Mutating an antibody against a YdeI/OmpD-associated family protein

The target was a YdeI/OmpD-associated family protein from Pseudomonadota, possibly a single domain of it: IIAFASAADWEAWLGAQPRTSSGVWLKFAKKSSGIASVSQPEAVEGALCHGWIDGQSNPVDKDFWLIRFTPRKARSRWS

The starting antibody Fv, numbered sequentially along each chain, was: VH: QVQLLQSGAELVRPGSSVKISCKASGYTFTNYGIHWVKQRPGQGLEWIGQINPKKGTAHYNGNFRDKATLTADKSSSTAYMHLSSLTSEDSAVYFCARSLYILFVLGYWGQGTLVTVSA VL: DIQMTQSPASLSVSVGETVTITCRASENILNLLIWYQQKQGKSPQLLVYAADKLADGVPSRFSGSGSGTQYSLKINSLQSEDFGSYYCQHSFTLPLTFGAGTKLEIK

A model of the two together, with the target as the first chain:
Amino acid sequence: IIAFASAADWEAWLGAQPRTSSGVWLKFAKKSSGIASVSQPEAVEGALCHGWIDGQSNPVDKDFWLIRFTPRKARSRWS
Amino acid sequence: QVQLLQSGAELVRPGSSVKISCKASGYTFTNYGIHWVKQRPGQGLEWIGQINPKKGTAHYNGNFRDKATLTADKSSSTAYMHLSSLTSEDSAVYFCARSLYILFVLGYWGQGTLVTVSA
Amino acid sequence: DIQMTQSPASLSVSVGETVTITCRASENILNLLIWYQQKQGKSPQLLVYAADKLADGVPSRFSGSGSGTQYSLKINSLQSEDFGSYYCQHSFTLPLTFGAGTKLEIK
């Protein structure tokens, strides 16, 4: 579980990850908390730019959520 | 080269107030919260609160809700802490701090501001 | 609020010895534990975050470990520059809370 302090920090971390990564649970502050942190829209956008996708979300408490991010698998069709 | 430069030491009387500044440089001020930490002489560290400079929202340790007020000025990249109704218990070094790339991991610290409350 | 119980309160050891400082959280903090070093008259400095990750520039003789509610900071082959105070902190939620500290004195 990692909580990034800004969108730039999240994107830098993504760029350093191997494509074989098993993924990460991202902890981020809810908009209503007023805590300065990477936002959910920023996290999803950064993930897309690096070939990652969001998945399951789970609550933590009144201020925080978890969202699973994983590298996108190559879409296989009959080649 | 993230830097947090705090205002100078204060010698004040009981019952008065003081305002401490923390000027930030080397990063986008509005992207990170500023935390404040108290340390009494020979004592440990106590978290006072944090301010979100973009929204102006502050969060406080319950022990400081009636003591400290946190603000930020985006135009000067400066966070402030106002301490009211000072007593000898408020004599301490006060630090400002910012998170590293991971939230709430305080990787950047100001030099500290000594506040001495003396009759 | 999450309480952080740190031990020992003080320790007197010789250069070259190995030191372990412990920190217990009142609830599971999911490895979101930090260690700071503070020299007298200076600001705290980050040593370890996420329980076991060394901050940049921190010597490899420092190591963090633990999970759940129990965490440790270990200093192998203590050097004279390692004396000072050490504090744990959780980064799980607000309010942030610190352990009471460990004063490390060189014999």
């Amino acid at each position: 579980i990692i909580a990034f302090a800004s969108a730039a920090d999240w994107e830098a971390w993504l760029g350093a990850q191997p494509r074989t990564s098993s993924g990460v649970w991202l902890k981020f502050a809810k908009k209503s908390s007023g805590i300065a942190s990477v936002s959910q829209p920023e996290a999803v956008e950064g993930a897309l730019c690096h070939g990652w996708i969001d998945g399951q979300s789970n609550p933590v408490d009144k201020d925080f959520w978890l969202i699973r991010f994983t590298p996108r698998k190559a879409r296989s069709r009959w080649s | 080269q993230v830097q947090l430069l705090q205002s100078g030491a204060e010698l004040v009387r009981p019952g008065s107030s003081v305002k401490i500044s923390c000027k930030a440089s080397g990063y986008t001020f509005t992207n990170y919260g500023i935390h404040w930490v108290k340390q009494r002489p020979g004592q440990g560290l106590e978290w006072i609160g944090q301010i979100n400079p973009k929204k102006g929202t502050a969060h406080y340790n319950g022990n400081f809700r009636d003591k400290a007020t946190l603000t930020a000025d985006k135009s000067s990249s400066t966070a402030y802490m106002h301490l009211s109704s000072l007593t000898s218990e408020d004599s301490a070094v006060y630090f400002c701090a910012r998170s590293l790339y991971i939230l709430f991991v305080l990787g950047y610290w100001g030099q500290g501001t000594l506040v001495t409350v003396s009759a | 609020d999450i309480q952080m119980t740190q031990s020992p309160a003080s320790l007197s050891v010789s250069v070259g010895e190995t030191v372990t400082i412990t920190c217990r959280a009142s609830e599971n903090i999911l490895n979101l534990l930090i260690w700071y070093q503070q020299k007298q008259g200076k600001s705290p400095q980050l040593l370890v975050y996420a329980a076991d990750k060394l901050a940049d520039g921190v010597p490899s003789r420092f190591s963090g470990s633990g999970s759940g509610t129990q965490y440790s900071l270990k200093i192998n082959s203590l050097q004279s520059e390692d004396f000072g105070s050490y504090y744990c902190q959780h980064s799980f939620t607000l309010p942030l809370t610190f352990g009471a500290g460990t004063k490390l004195e060189i014999k």

Every effect described here came from comparing predicted structures of the complex, so both structures and outcomes were computed rather than measured.

The first step was VH His59→Ala in CDR-H2, and it was predicted to improve binding. The histidine had hydrogen-bonded to the backbone of the target's Ser33 and rested against Gly34 and Ile35 in the adjoining loop. Alanine kept only the contact with Ile35. Nearby, however, VH Gln50 now met Ile35 and hydrogen-bonded to the backbone of the target's Ala36, while the backbone of VL Ser91 bonded to the target's Lys27. Hydrogen bonds from VH Asn52, VH Lys55 and VL Thr93 disappeared. Removing the ring may have let the loop settle closer to the antibody, a fit worth more than the lost bonds. This design became the running best.

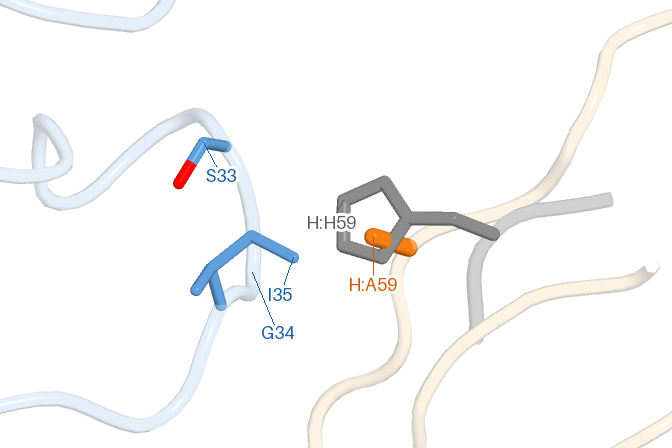
VH His59→Ala beside the target's Ser33, Gly34 and Ile35, with the old side chain in gray, the new one in orange and target residues in blue. Throughout, dashed lines are the polar contacts of just the one model drawn; the text follows the consensus of the predictions, so the two can differ.

Next came VH Ala59→Ile, and modelled binding moved downward relative to the running best. Isoleucine touched the target's Gly34 as well as Ile35, and VL Thr93 recovered its hydrogen bond to the target's Asp61. But VH Gln50 lost touch with Ile35, VL Ser91 with Lys27, and VL Leu94 with Asp63. Like histidine, the branched side chain probably took up room the target's loop needed. Alanine stayed.

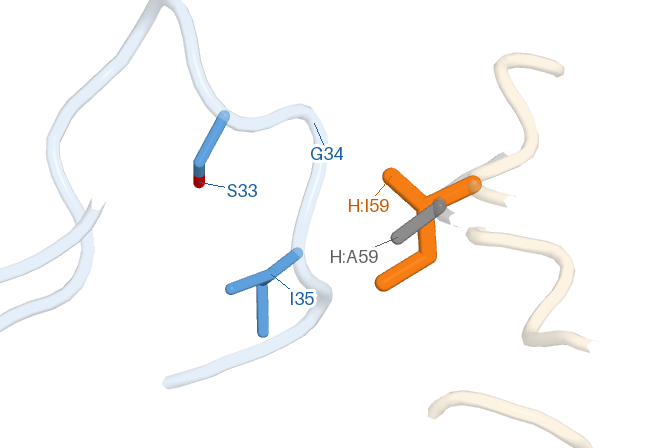
VH Ala59→Ile beside the target's Ser33, Gly34 and Ile35.

The third step paired VH Asn31→Glu in CDR-H1 with VH Asn52→Gly in CDR-H2, and was predicted to leave the antibody a better binder. Position 31 only grazed the target's Ala5 and Ser6, before and after. Asn52 had leaned on the target's Ala36, which glycine hardly reached. VH Gln50 now lay against Ala36, VH Ala59 reached Gly34, and VH Lys54 formed a salt bridge with the target's Glu42. In exchange, VL Ser91 lost its bond to Lys27 and VL Phe92 its contact with Val60. Less bulk in CDR-H2 may again have allowed a closer approach, though the two mutations were not separated here. Both were carried forward.

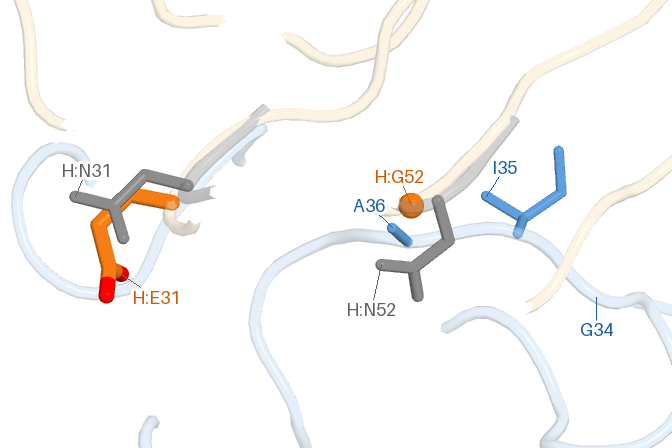
VH Asn52→Gly and VH Asn31→Glu, with the target's Gly34, Ile35 and Ala36.

VH Tyr101→Phe, in CDR-H3, pushed predicted binding downward. Both rings sat against the target's Phe4 and Asp9, and both residues made a backbone-to-backbone hydrogen bond with Ala5, so the contacts did not explain the drop. The tyrosine hydroxyl might suit the polar surroundings of Asp9, but no hydrogen bond from it was seen. Tyrosine was retained.

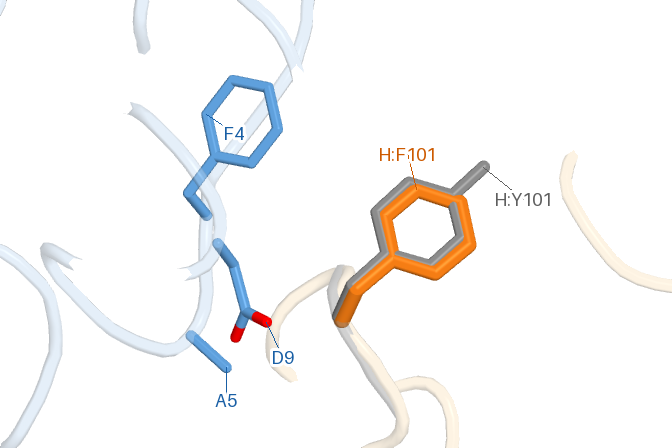
VH Tyr101→Phe beside the target's Phe4, Ala5 and Asp9.

VL Leu94→Phe, in CDR-L3, made computed binding much weaker. The leucine had nestled against the target's Ile35, Asp63 and Phe64, between a loop and a strand. With phenylalanine, the model could not place the antibody reliably, so there were no new contacts to inspect. A rigid, flat ring was probably too large or the wrong shape for the space, despite being hydrophobic. The running best was unchanged.

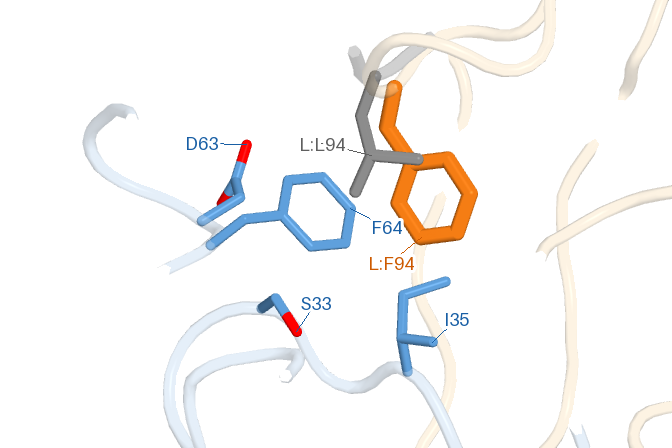
VL Leu94→Phe laid onto the earlier design's pose, with the target's Ser33, Ile35, Asp63 and Phe64.

The sixth step combined VH Glu31→Ser with VH Leu103→Asp in CDR-H3, and the pair was predicted to be highly unfavorable. Glu31 had been peripheral, whereas Leu103 had lain among the target's Ala3, Ala5, Ile35 and Ser37, its backbone hydrogen-bonded to that of Ala3. The variant gave no trustworthy complex. Burying a carboxylate among mostly nonpolar groups is costly, which made aspartate the likelier cause, although this step alone could not assign the loss. Neither mutation was kept.

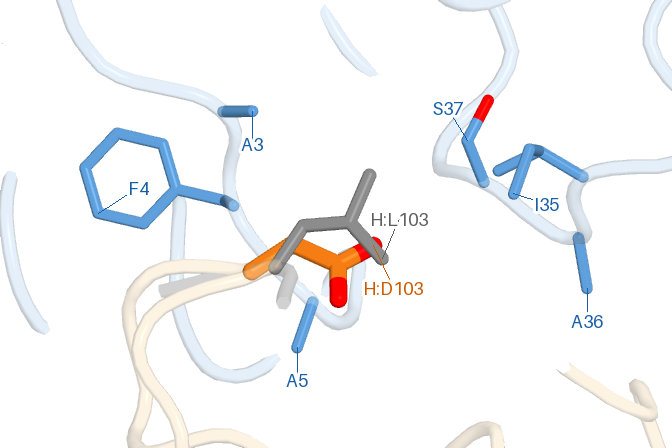
VH Leu103→Asp beside the target's Ala3, Phe4, Ala5, Ile35, Ala36 and Ser37.

With VH Ile102→Gly, binding was expected to be severely compromised. The isoleucine had only brushed the target's Ile2, Ala3 and Ala5, yet without it the binding mode became uncertain. Such light contact hardly accounted for the effect. Position 102 lies between two residues whose backbones bond to the target, however, and a flexible glycine may have loosened that stretch of CDR-H3. Isoleucine stayed.

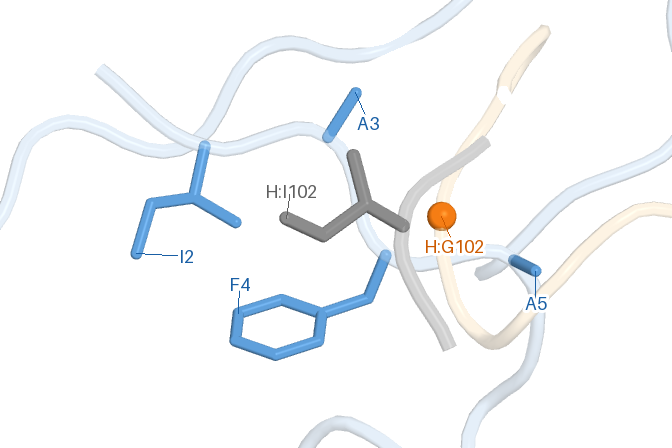
VH Ile102→Gly laid onto the earlier design's pose, with the target's Ile2, Ala3, Phe4 and Ala5.

After VH Leu103→Ser, the model had binding moving sharply downward, and it found no dependable arrangement of the complex. Serine is uncharged and could in principle make the same backbone bond to the target's Ala3, but it is too short and polar to fill the space between Ala3, Ala5 and Ile35. This suggested that losing leucine's hydrophobic bulk was damaging even without an added charge. The mutation was dropped.

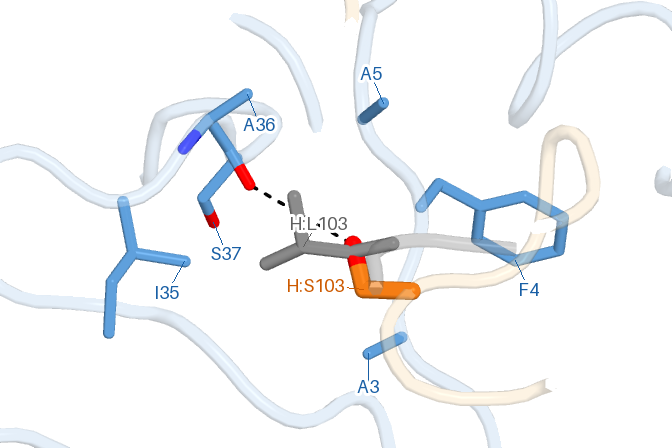
VH Leu103→Ser beside the target's Ala3, Phe4, Ala5, Ile35, Ala36 and Ser37.

Against the running best, VL Leu94→Tyr was predicted to give a far poorer binder. Leucine's fit against the target's Ile35, Asp63 and Phe64 gave way to a complex too uncertain to interpret. Tyrosine offered a hydroxyl that might have bonded to Asp63, but it fared badly just as phenylalanine had, pointing to the aromatic ring as the shared problem. Leucine remained.

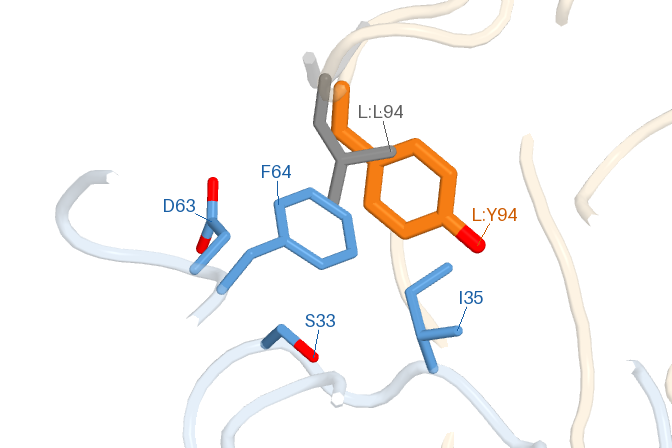
VL Leu94→Tyr laid onto the earlier design's pose, with the target's Ser33, Ile35, Asp63 and Phe64.

Together, VH Ala59→Tyr and VH Leu103→Asn drove expected binding steeply downward, leaving no reliable structure. Tyrosine put a large ring where alanine had fitted closely against the target's Gly34 and Ile35. Asparagine, although near leucine in size, put a polar amide into the mostly nonpolar site around Ala3, Ala5 and Ile35. Given the earlier steps, either could have been responsible, and both were discarded.

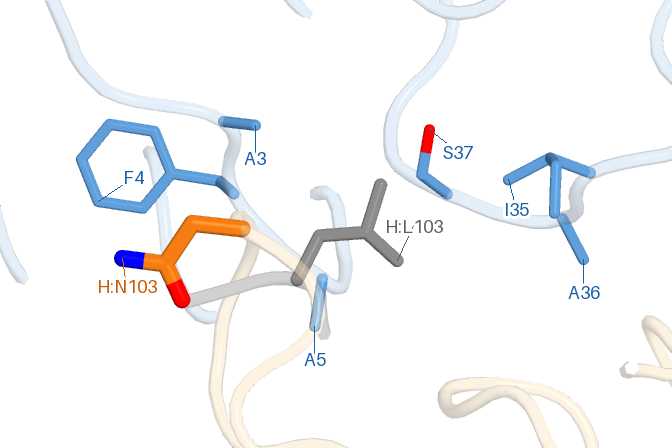
VH Leu103→Asn laid onto the earlier design's pose, with the target's Ala3, Phe4, Ala5, Ile35, Ala36 and Ser37.

VH Tyr32→Val, in CDR-H1, made predicted binding far weaker. The tyrosine had covered the target's Ala5, Ser6 and Asp9, where the N-terminal segment runs into a helix, and had hydrogen-bonded to Ser6 and Asp9. The valine variant could not be docked with confidence. Valine has neither the reach of the ring nor a hydroxyl, so it presumably gave up packing and polar bonding at once. Tyrosine was kept.

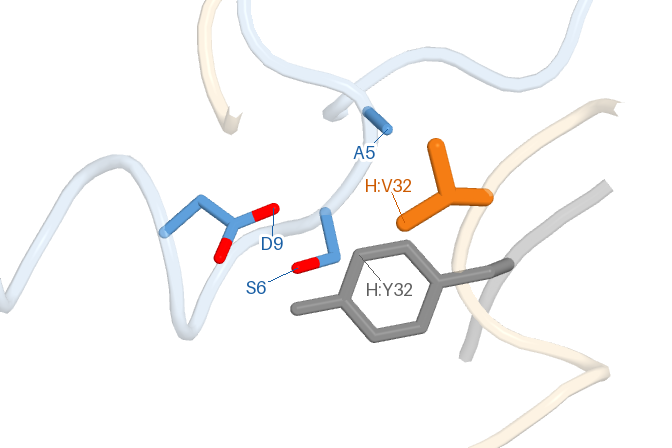
VH Tyr32→Val beside the target's Ala5, Ser6 and Asp9.

In the prediction, VH Leu100→Gln was strongly unfavorable. This CDR-H3 leucine had made only glancing contact with the target's Ala5 and Asp9, so direct contacts did not explain why the model no longer settled on a complex. Leucine may have supported the loop from within the antibody, a job that polar glutamine would do poorly. The running best stood.

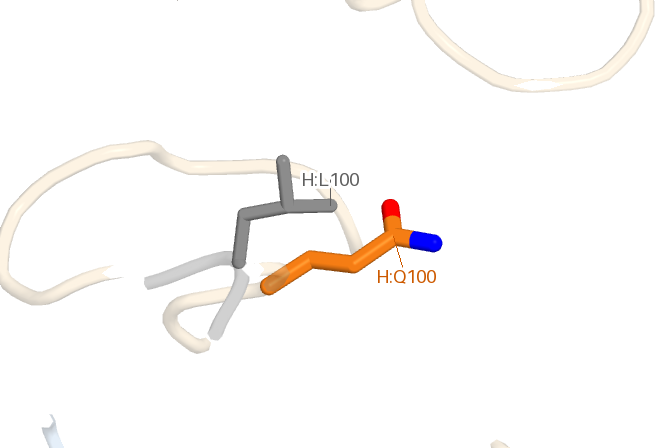
VH Leu100→Gln, with no target residue close enough to be drawn.

Making VL Phe92→Trp in CDR-L3 was predicted to improve binding. In the running best, Phe92 contributed only a hydrogen bond from its backbone to the target's Lys27. Tryptophan kept that bond and spread against Ile1, Lys27 and Val60. VL Ser91 also regained its backbone bond to Lys27, while the salt bridge between VH Lys54 and the target's Glu42 was lost. The broader indole ring appeared able to span a patch of nonpolar side chains, including the lysine's hydrocarbon stem, that phenylalanine had left uncovered. This design became the running best.

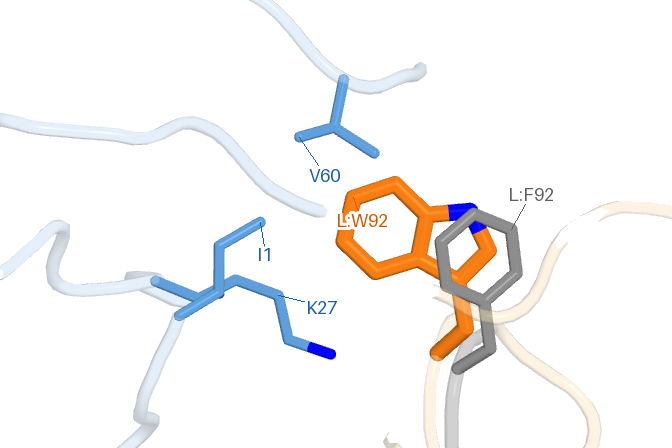
VL Phe92→Trp beside the target's Ile1, Lys27 and Val60.

With VH Tyr101→Pro and VL Thr93→Ser, modelled binding moved downward. Proline preserved the backbone bond to the target's Ala5 and the contact with Asp9, but no longer reached Phe4. Position 93 stayed at the fringe, near the target's Asp61 and Phe64. Elsewhere, VH Tyr32 lost its hydrogen bond to Ser6, VH Leu103 drew away from Ile35, and VL Trp92 from Ile1. Losing the ring at 101 was a plausible cause, but the mutations were not tested apart. Neither was adopted.

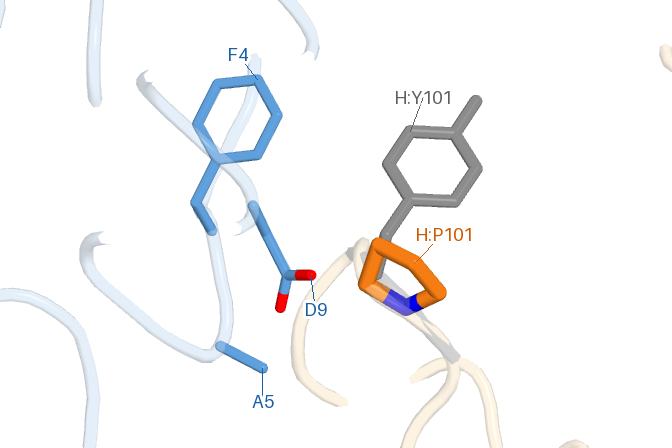
VH Tyr101→Pro beside the target's Phe4, Ala5 and Asp9.

VH Glu31→Ser on its own was predicted to leave binding about the same. Serine, like glutamate, only skimmed the target's Ala5 and Ser6. Although the background now included VL Trp92, this supported blaming VH Leu103→Asp for the sixth step. It also hinted that VH Asn52→Gly had mattered more in the third. Glutamate stayed.

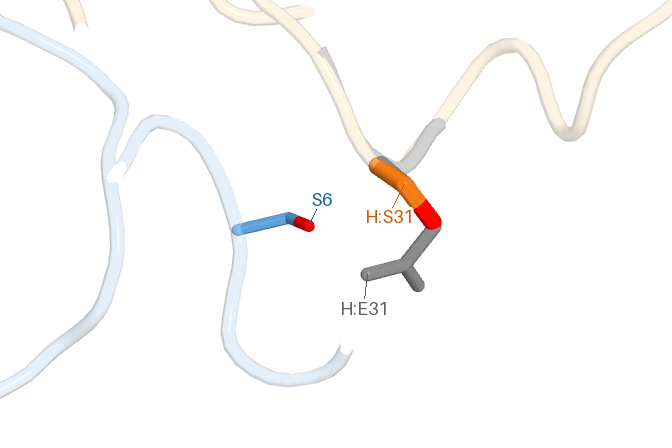
VH Glu31→Ser beside the target's Ser6.

The best design overall carried VH Asn31→Glu, VH Asn52→Gly, VH His59→Ala and VL Phe92→Trp. It had a confidently modelled interface and was predicted to bind far better than the start: VH: QVQLLQSGAELVRPGSSVKISCKASGYTFTEYGIHWVKQRPGQGLEWIGQIGPKKGTAAYNGNFRDKATLTADKSSSTAYMHLSSLTSEDSAVYFCARSLYILFVLGYWGQGTLVTVSA VL: DIQMTQSPASLSVSVGETVTITCRASENILNLLIWYQQKQGKSPQLLVYAADKLADGVPSRFSGSGSGTQYSLKINSLQSEDFGSYYCQHSWTLPLTFGAGTKLEIK

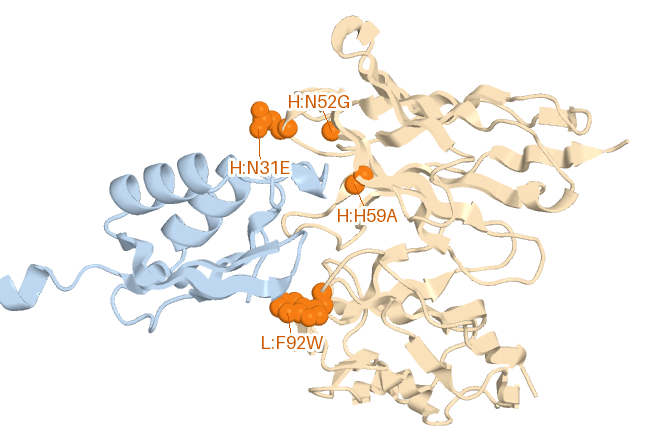
The whole final complex, with the target in pale blue, the antibody in pale orange and the side chains that differ from the start as orange spheres.

The predictions favored a firm hold on the target's N-terminal segment. That meant tyrosine at VH 32 to bond with Ser6 and Asp9, tyrosine at VH 101 against Phe4, and hydrophobic leucine at VH 103 between Ala3 and Ile35, with the CDR-H3 backbone bonded to Ala3 and Ala5. VH Leu100 and Ile102 were worth preserving despite their light contacts, whereas VH 31 accepted either glutamate or serine.

Around the target's Gly34 to Ala36, the predictions favored small residues, alanine at VH 59 and probably glycine at VH 52, with VH Gln50 bonding to the loop's backbone and VH Trp47 and Phe104 against Ile35. In VL, they favored a broad tryptophan at 92 over Ile1, Lys27 and Val60, but a compact leucine at 94. The things to avoid were bulk at VH 59, aromatic rings at VL 94, polar side chains at VH 100 and 103, glycine at VH 102, and giving up the tyrosines at VH 32 and 101.